Changes to a minibinder against the bacterial toxin RelG

The surface of RelG that this binder covered lay mostly near the toxin's N-terminus, where a strand and the helices following it presented hydrophobic side chains among charged ones. The binder, 80 residues long, met it mainly with a β-sheet.

Target sequence: MAWTIKYSDTALKELKKLDKGAAREILDYLDKKIAVLDDPTTAGKGLSGKLATLWRYRVRDMRVICHIDKGEVTVLVLRVAHRSKVYDDEKQIADKAAEDVATFQKERQEENEKAEQEAGQQKTDQT

Starting binder sequence: MILRATIPAGEVEYDSDTGINIFRGKGRQAVLPAPEKDDDSVEDFARRLSKKIPSLTAEEALEIARAMVELRREYRRRNQ

A model of the two together, with the target as the first chain:
Amino acid sequence: MAWTIKYSDTALKELKKLDKGAAREILDYLDKKIAVLDDPTTAGKGLSGKLATLWRYRVRDMRVICHIDKGEVTVLVLRVAHRSKVYDDEKQIADKAAEDVATFQKERQEENEKAEQEAGQQKTDQT
Amino acid sequence: MILRATIPAGEVEYDSDTGINIFRGKGRQAVLPAPEKDDDSVEDFARRLSKKIPSLTAEEALEIARAMVELRREYRRRNQ
Repeated sequence: MAWTIKYSDTALKELKKLDKGAAREILDYLDKKIAVLDDPTTAGKGLSGKLATLWRYRVRDMRVICHIDKGEVTVLVLRVAHRSKVYDDEKQIADKAAEDVATFQKERQEENEKAEQEAGQQKTDQT
Repeated sequence: MILRATIPAGEVEYDSDTGINIFRGKGRQAVLPAPEKDDDSVEDFARRLSKKIPSLTAEEALEIARAMVELRREYRRRNQ
């Protein structure tokens, strides 16, 4: 297994608003096709403009906007919406995406630092 | 209907309306697969969880699996 799929709170709310079949197709696409790739950017397409740091996948009439973090081997799903609505407010999308990415990176840093502390303590306790 | 359980690893949310079930705990979150209607055991479901969410320990996967099965039973009892 190569990549972890995570979802922002916004993306989860959007998934819950979709019909059950569409949501399942998106979850399956990410888990079965994207997460197993050596490089998830071999599918989908990079965005431009205000969204230039983000990646997009297509699933039926739906669009999935992601941040791909190669260092954490993680695809963070930021938005899920119908193609006709997904880019209605690029500035708002970019601002919210930057917020969610920053939160994700801070949580990963805190988890990595905590794991290092626990590993060091466990080694000491075993000796 | 949304049902929730608190476990040592965190919180499990069973959402029968959407099929989007969520585990949250210790800065982690994951979308959980639903337990199959005729799953052989909680242990088999926990093994599926561990494959999908490799950051879970075996103990965490068992806790989550038990909670999901219990929440599904509660849902069925309320909605016979």

All structures and binding effects described here were computed, and none was measured. Each variant was made from the running best, initially the starting binder, and its changes were carried forward only if it became the new running best.

1. Carrying E13M and Q29T, the binder was predicted to bind far less readily. On its sheet, Glu13 had formed a salt bridge with target Lys16, and Gln29 a hydrogen bond to the backbone of target Tyr7. The variant could not be placed reliably. Methionine lacks the charge and threonine the reach, so either change may have been responsible.

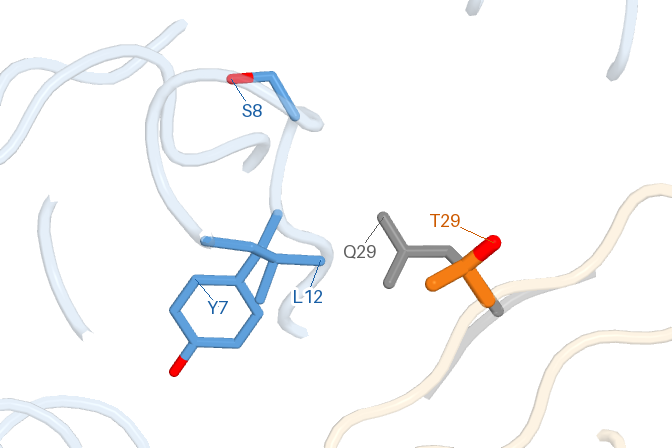
Q29T laid onto the earlier design's pose, with the old side chain gray, the new one orange, and target Tyr7, Ser8 and Leu12 blue. Here and below, any dashes link polar atoms that lie close in one sampled model; the text counts only contacts that most of the models share.

2. With D15Y and I20Y, the variant came out about level with the running best in the prediction. The pose shifted. Binder Tyr15 lay against target Lys16 in place of a salt bridge, while position 20 moved from that lysine to target Leu27, and binder Arg24 gained contact with target Leu12. New packing may have offset the lost charge pair.

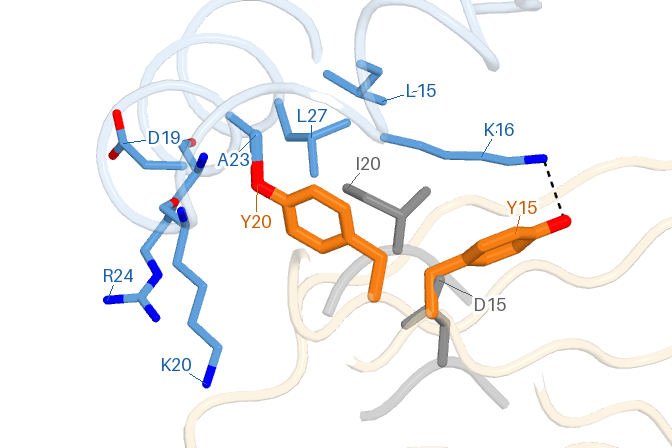
I20Y and D15Y with target Leu15, Lys16, Lys20, Arg24 and Leu27.

3. The computed verdict on E13F, D17G and I20N was greatly reduced binding. No dependable pose emerged. Binder Glu13 and Ile20 had both engaged target Lys16, whereas loop residue Asp17 only grazed target Lys20. Removing a charge and a hydrophobic contact from the same lysine was a plausible cause.

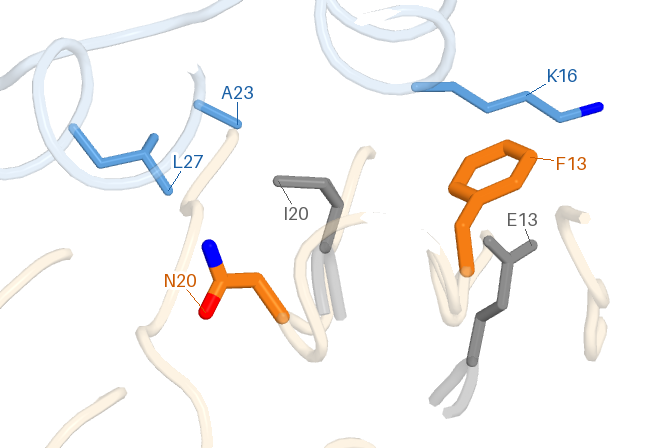
I20N and E13F with target Lys16, Ala23 and Leu27.

4. Under G27Y and V31K, predicted affinity fell steeply. Binder Gly27, in a loop, had lightly touched target Glu107 and Glu111, and Val31, on the fourth strand, had rested on target Tyr7 and Leu27. The new arrangement was uncertain, but lysine probably suited that hydrophobic patch poorly, and tyrosine may have strained the loop.

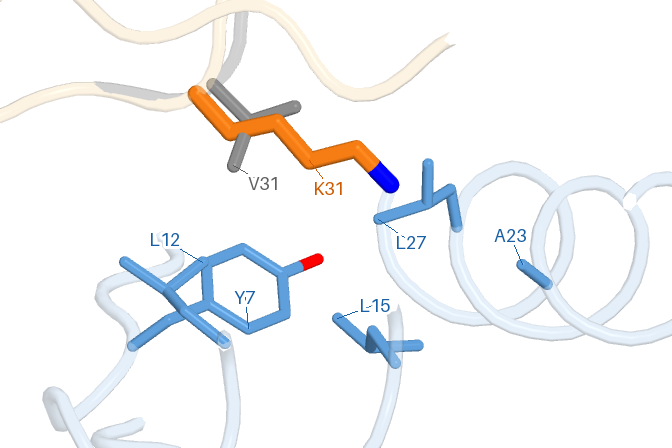
V31K laid onto the earlier design's pose, with target Tyr7, Leu12, Leu15 and Leu27.

5. Together, D15E, D17E and Q29W were predicted to destabilize the complex. The model found no convincing placement. Both acidic replacements kept their charge near target Lys16 and Lys20, so suspicion fell more on binder Trp29, a bulky ring where glutamine had bonded to the target backbone.

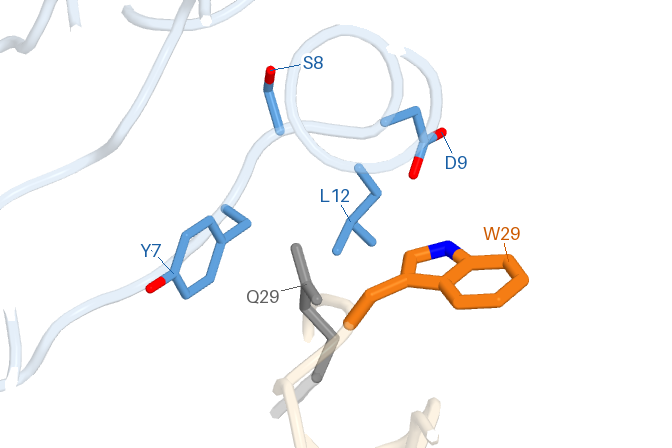
Q29W with target Tyr7, Ser8, Asp9 and Leu12.

6. Once Q29L and K52A were introduced, the binder was expected to bind more loosely. Its position was again unresolved. Leucine's side chain could not replace the hydrogen bond to target Tyr7, and alanine could not keep the salt bridge from Lys52, on the binder's first helix, to target Asp31.

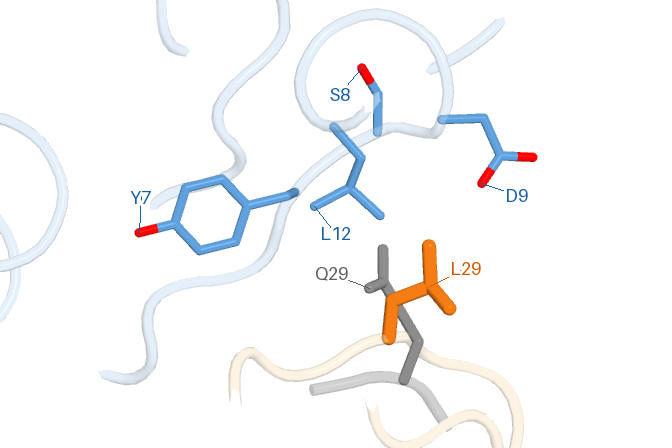
Q29L laid onto the earlier design's pose, with target Tyr7, Ser8, Asp9 and Leu12.

7. Carrying D17W and P33Q, the binder was predicted to bind far more readily and became the running best. Binder Trp17 hydrogen-bonded to the backbone of target Leu18, and Gln33 lay against target Arg24 and Leu27, where proline had made no lasting contact. As the pose shifted, binder Thr18 reached target Ala23 and Glu36 reached target Arg24. Target Lys16 lost its salt bridge to binder Asp15 and its contact with Ile20, and acquired a like-charged neighbor in binder Arg4. Broader coverage of the target helix may have outweighed these costs.

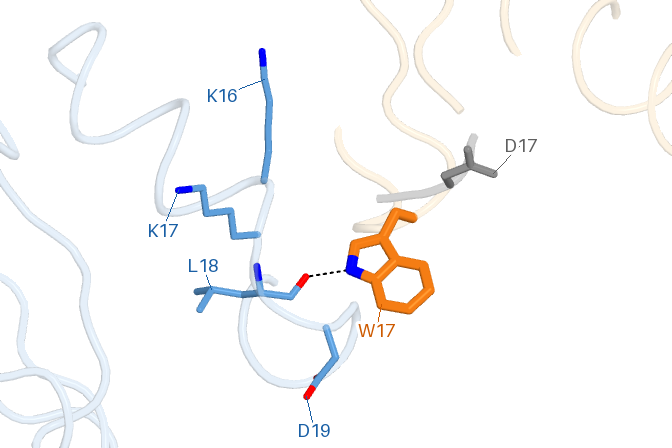
D17W with target Lys16, Lys17, Leu18 and Asp19.

8. With A34G and K52R, the prediction fell behind the running best. Binder Gly34 made a backbone hydrogen bond to target Arg24, which alanine had only brushed, and Arg52 kept the salt bridge to target Asp31. These contacts did not explain the decline.

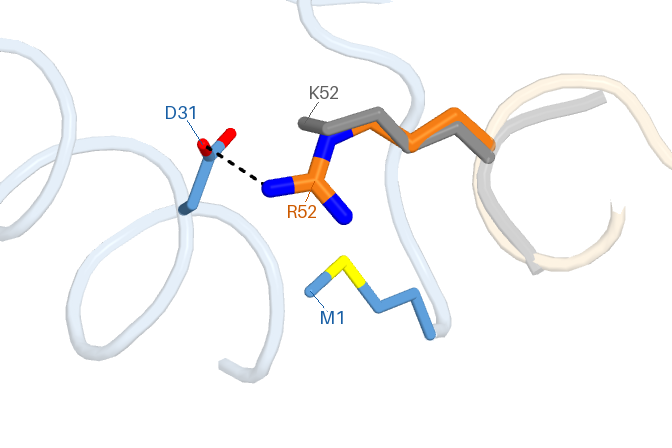
K52R with target Met1 and Asp31.

9. The computed verdict on E13Q and Q29F was much weaker binding. No pose could be trusted. Binder Gln13 kept glutamate's shape without its charge for target Lys16. Phenylalanine might have packed on target Lys6 and Tyr7, as Gln29 did, but could not supply its hydrogen bond.

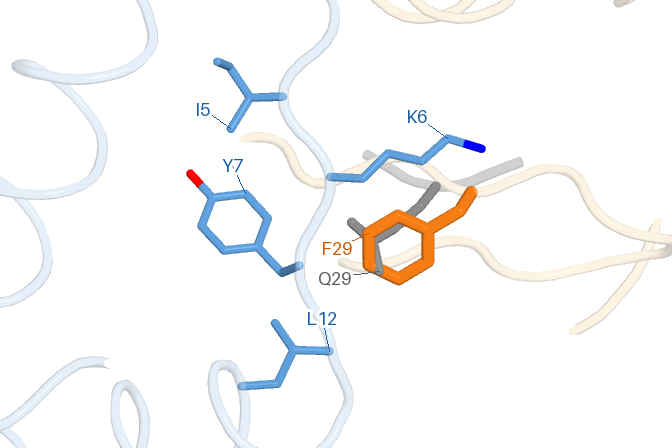
Q29F with target Ile5, Lys6, Tyr7 and Leu12.

10. Under I2A, E13L and I20V, modelled affinity dropped sharply. Binder Ala2 lost a marginal contact with target Lys16, and Leu13 merely skimmed that lysine. Val20 just reached target Leu27, whereas isoleucine had packed on target Leu15. Binder Asp15 settled against Lys16 and Arg4 left it, but this apparently could not repay the lost salt bridge and packing.

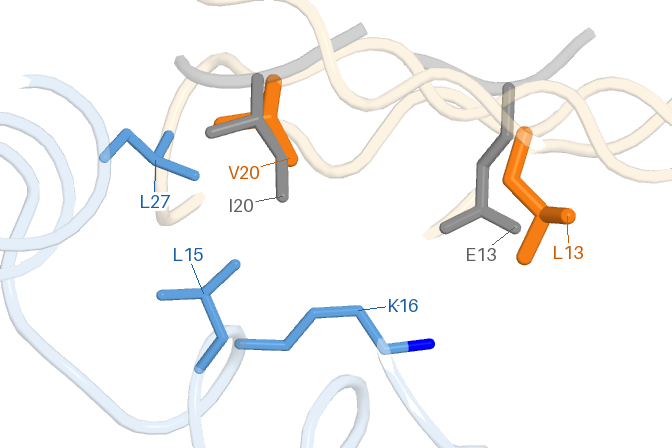
I20V and E13L with target Leu15, Lys16 and Leu27.

11. Together, E36D and S50A left the predicted stability of the complex about the same. In a binder loop, Glu36 had packed against and paired with target Arg24. The shorter aspartate gave up the packing but formed salt bridges with both Arg24 and target Lys20, seemingly an even trade. Binder position 50 remained outside the interface.

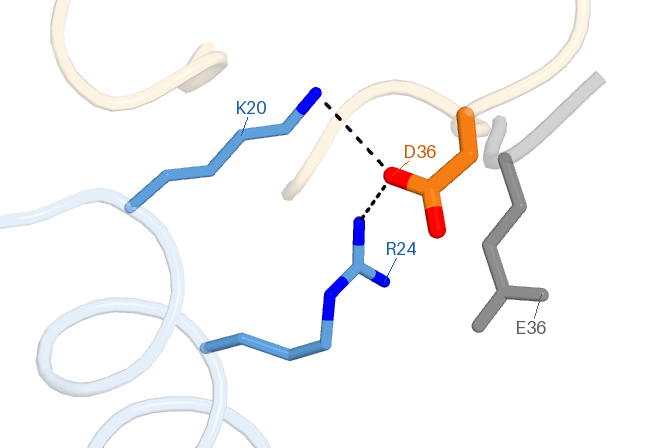
E36D with target Lys20 and Arg24.

12. Once E13R, G27P and V31L were introduced, the binder was expected to bind far more loosely. It found no well-defined position. Arginine put a positive charge where target Lys16 had met an acid, proline restricted a backbone that had hydrogen-bonded to target Lys6, and leucine altered the fit against target Tyr7 and Leu27. Any of these could have contributed.

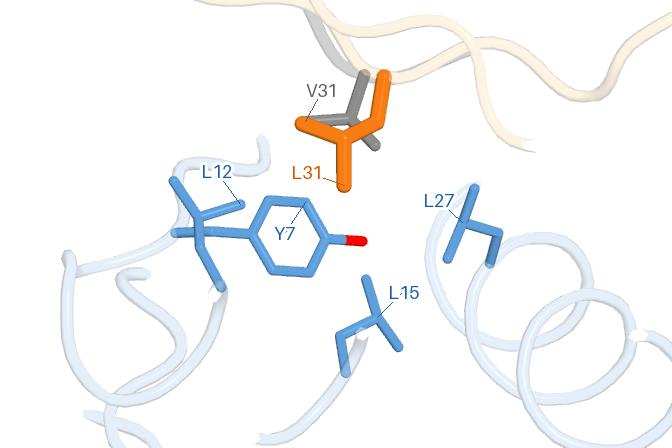
V31L with target Tyr7, Leu12, Leu15 and Leu27.

13. Carrying Q33R and F45Y, the binder was predicted to bind much as before. Binder Arg33 still lay on target Arg24 but no longer on Leu27. Its new salt bridge to target Asp28 was perhaps cancelled by repulsion from target Arg24 and Lys32. Binder position 45 made no lasting target contact in either form.

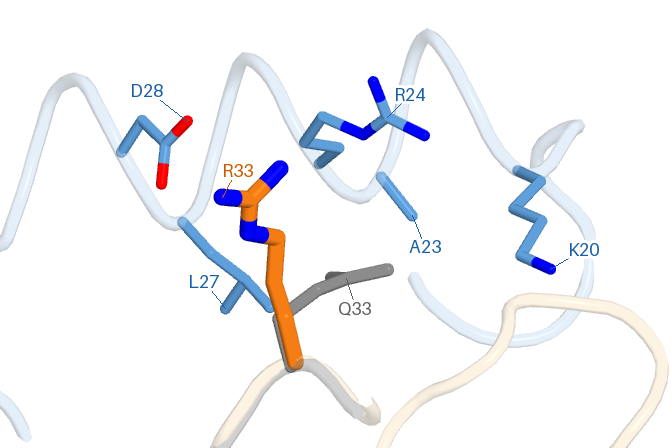
Q33R with target Lys20, Arg24, Leu27 and Asp28.

14. With Q29N and Q33N, the prediction fell far behind the running best. Binder Asn29 kept the hydrogen bond to target Tyr7 but stopped packing on it. Asn33 retained its packing and added hydrogen bonds to target Asp28 and the Arg24 backbone, while binder Ala34 also bonded to that arginine. The lost packing may have mattered, but the contacts hardly accounted for so large a fall.

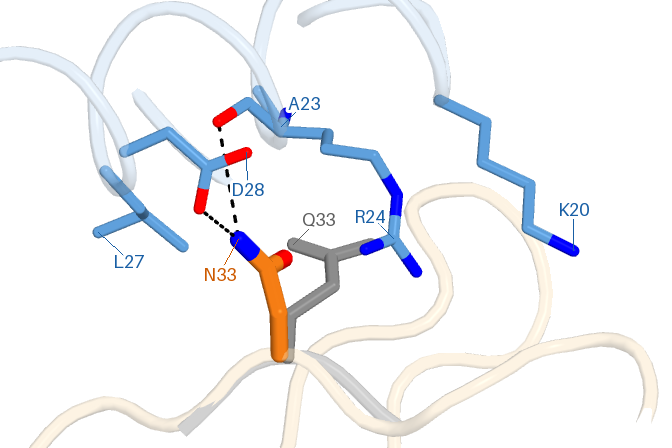
Q33N with target Lys20, Arg24, Leu27 and Asp28.

15. The computed verdict on G27E and K52I was severely reduced binding. Binder Glu27 lost glycine's backbone bond to target Lys6 and approached the like-charged target Glu111. Ile52 gave up the salt bridge to target Asp31, and binder Gln29 slipped off Lys6. A new backbone bond from binder Ala34 to target Arg24 apparently did not compensate.

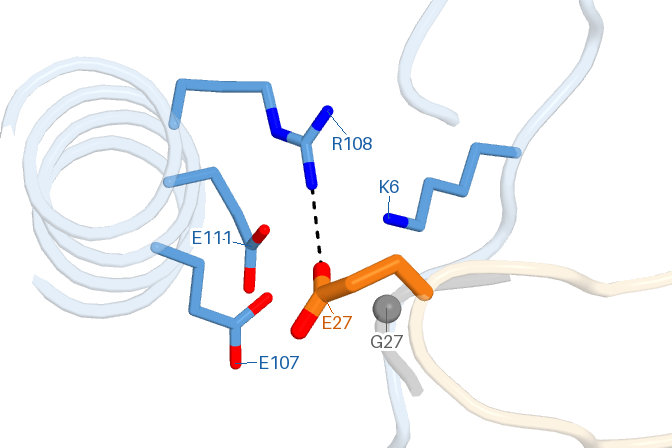
G27E with target Lys6, Glu107, Arg108 and Glu111.

16. Under G19L and K37S, predicted affinity rose, giving a new running best. On the binder's third strand, Leu19 packed against target Lys20, which glycine had scarcely reached. Binder Glu36 gained a salt bridge to that lysine while ceasing to pack on target Arg24. Leucine suits a lysine's hydrocarbon stem, although removing the charge at binder position 37 could also have helped without direct contact.

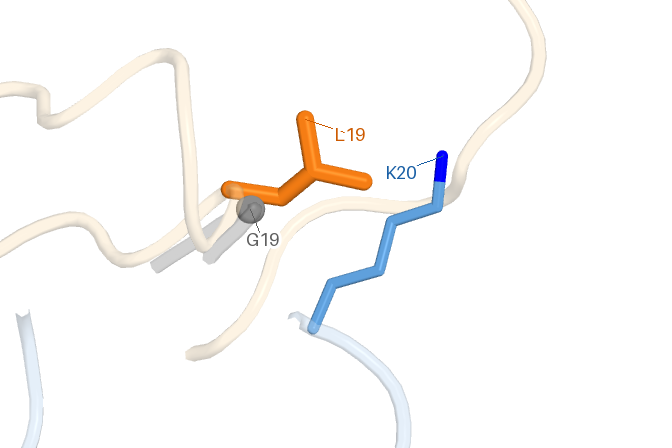
G19L with target Lys20.

17. Together, I2T, W17D and Q33F were predicted to stabilize the complex, and the variant became the running best. Binder Phe33 replaced glutamine's hydrogen bonds to target Lys20 and Arg24 with packing on both, plausibly because an aromatic face suits long basic side chains. Binder Thr2 remained peripheral, and the restored Asp17 only grazed Lys20, giving up the bond to target Leu18. Binder Ile20 and Ile22 lost contact with target Leu27 and Leu12, respectively, and Glu36 lost its salt bridge to Arg24. The gain could not be assigned to one change.

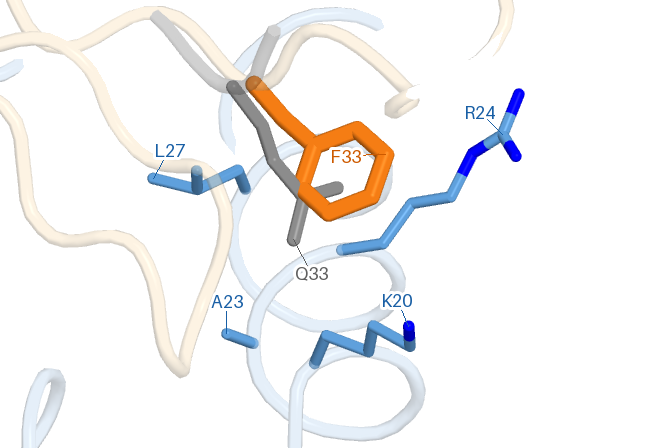
Q33F with target Lys20, Ala23, Arg24 and Leu27.

Variant 17 was the best design overall, with a confidently modelled interface and far stronger predicted binding than the start. Its net changes were I2T, G19L, P33F and K37S.

Final binder sequence: MTLRATIPAGEVEYDSDTLINIFRGKGRQAVLFAPESDDDSVEDFARRLSKKIPSLTAEEALEIARAMVELRREYRRRNQ

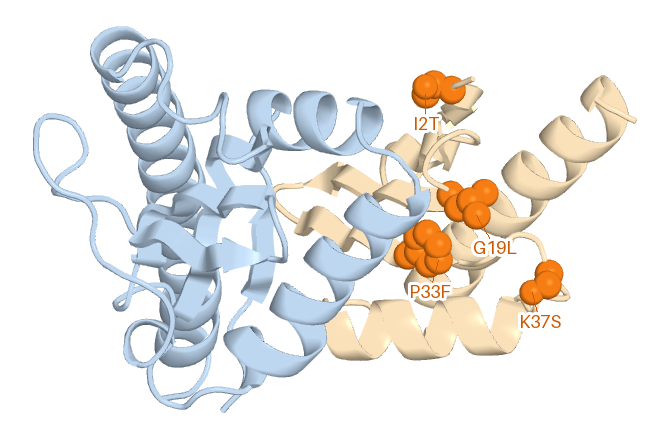
The final complex, with the target pale blue, the binder pale orange and side chains that differ from the start as orange spheres.

Because changes always came in groups, the preferences at single positions remained inferences. The predictions favored salt bridges from binder Glu13 to target Lys16 and from Lys52 to target Asp31, with Gln29 and a small Gly27 bonding to the target's strand at Tyr7 and Lys6. They favored hydrophobic binder side chains at Val31, against target Tyr7 and Leu27, and at Ile20, against target Leu15. Target Lys20 and Arg24 appeared to welcome nonpolar cover from binder Leu19 and Phe33, with an acid nearby at position 36. Binder Arg24 paired with target Asp9 in both the starting and final designs but was never varied.

The predictions argued against removing the charge at binder position 13, shortening Ile20, or replacing Gly27, Gln29, Val31 or Lys52. Even conservative replacements there appeared only in variants with weaker predicted binding, and extra hydrogen bonds alone did not ensure a better design.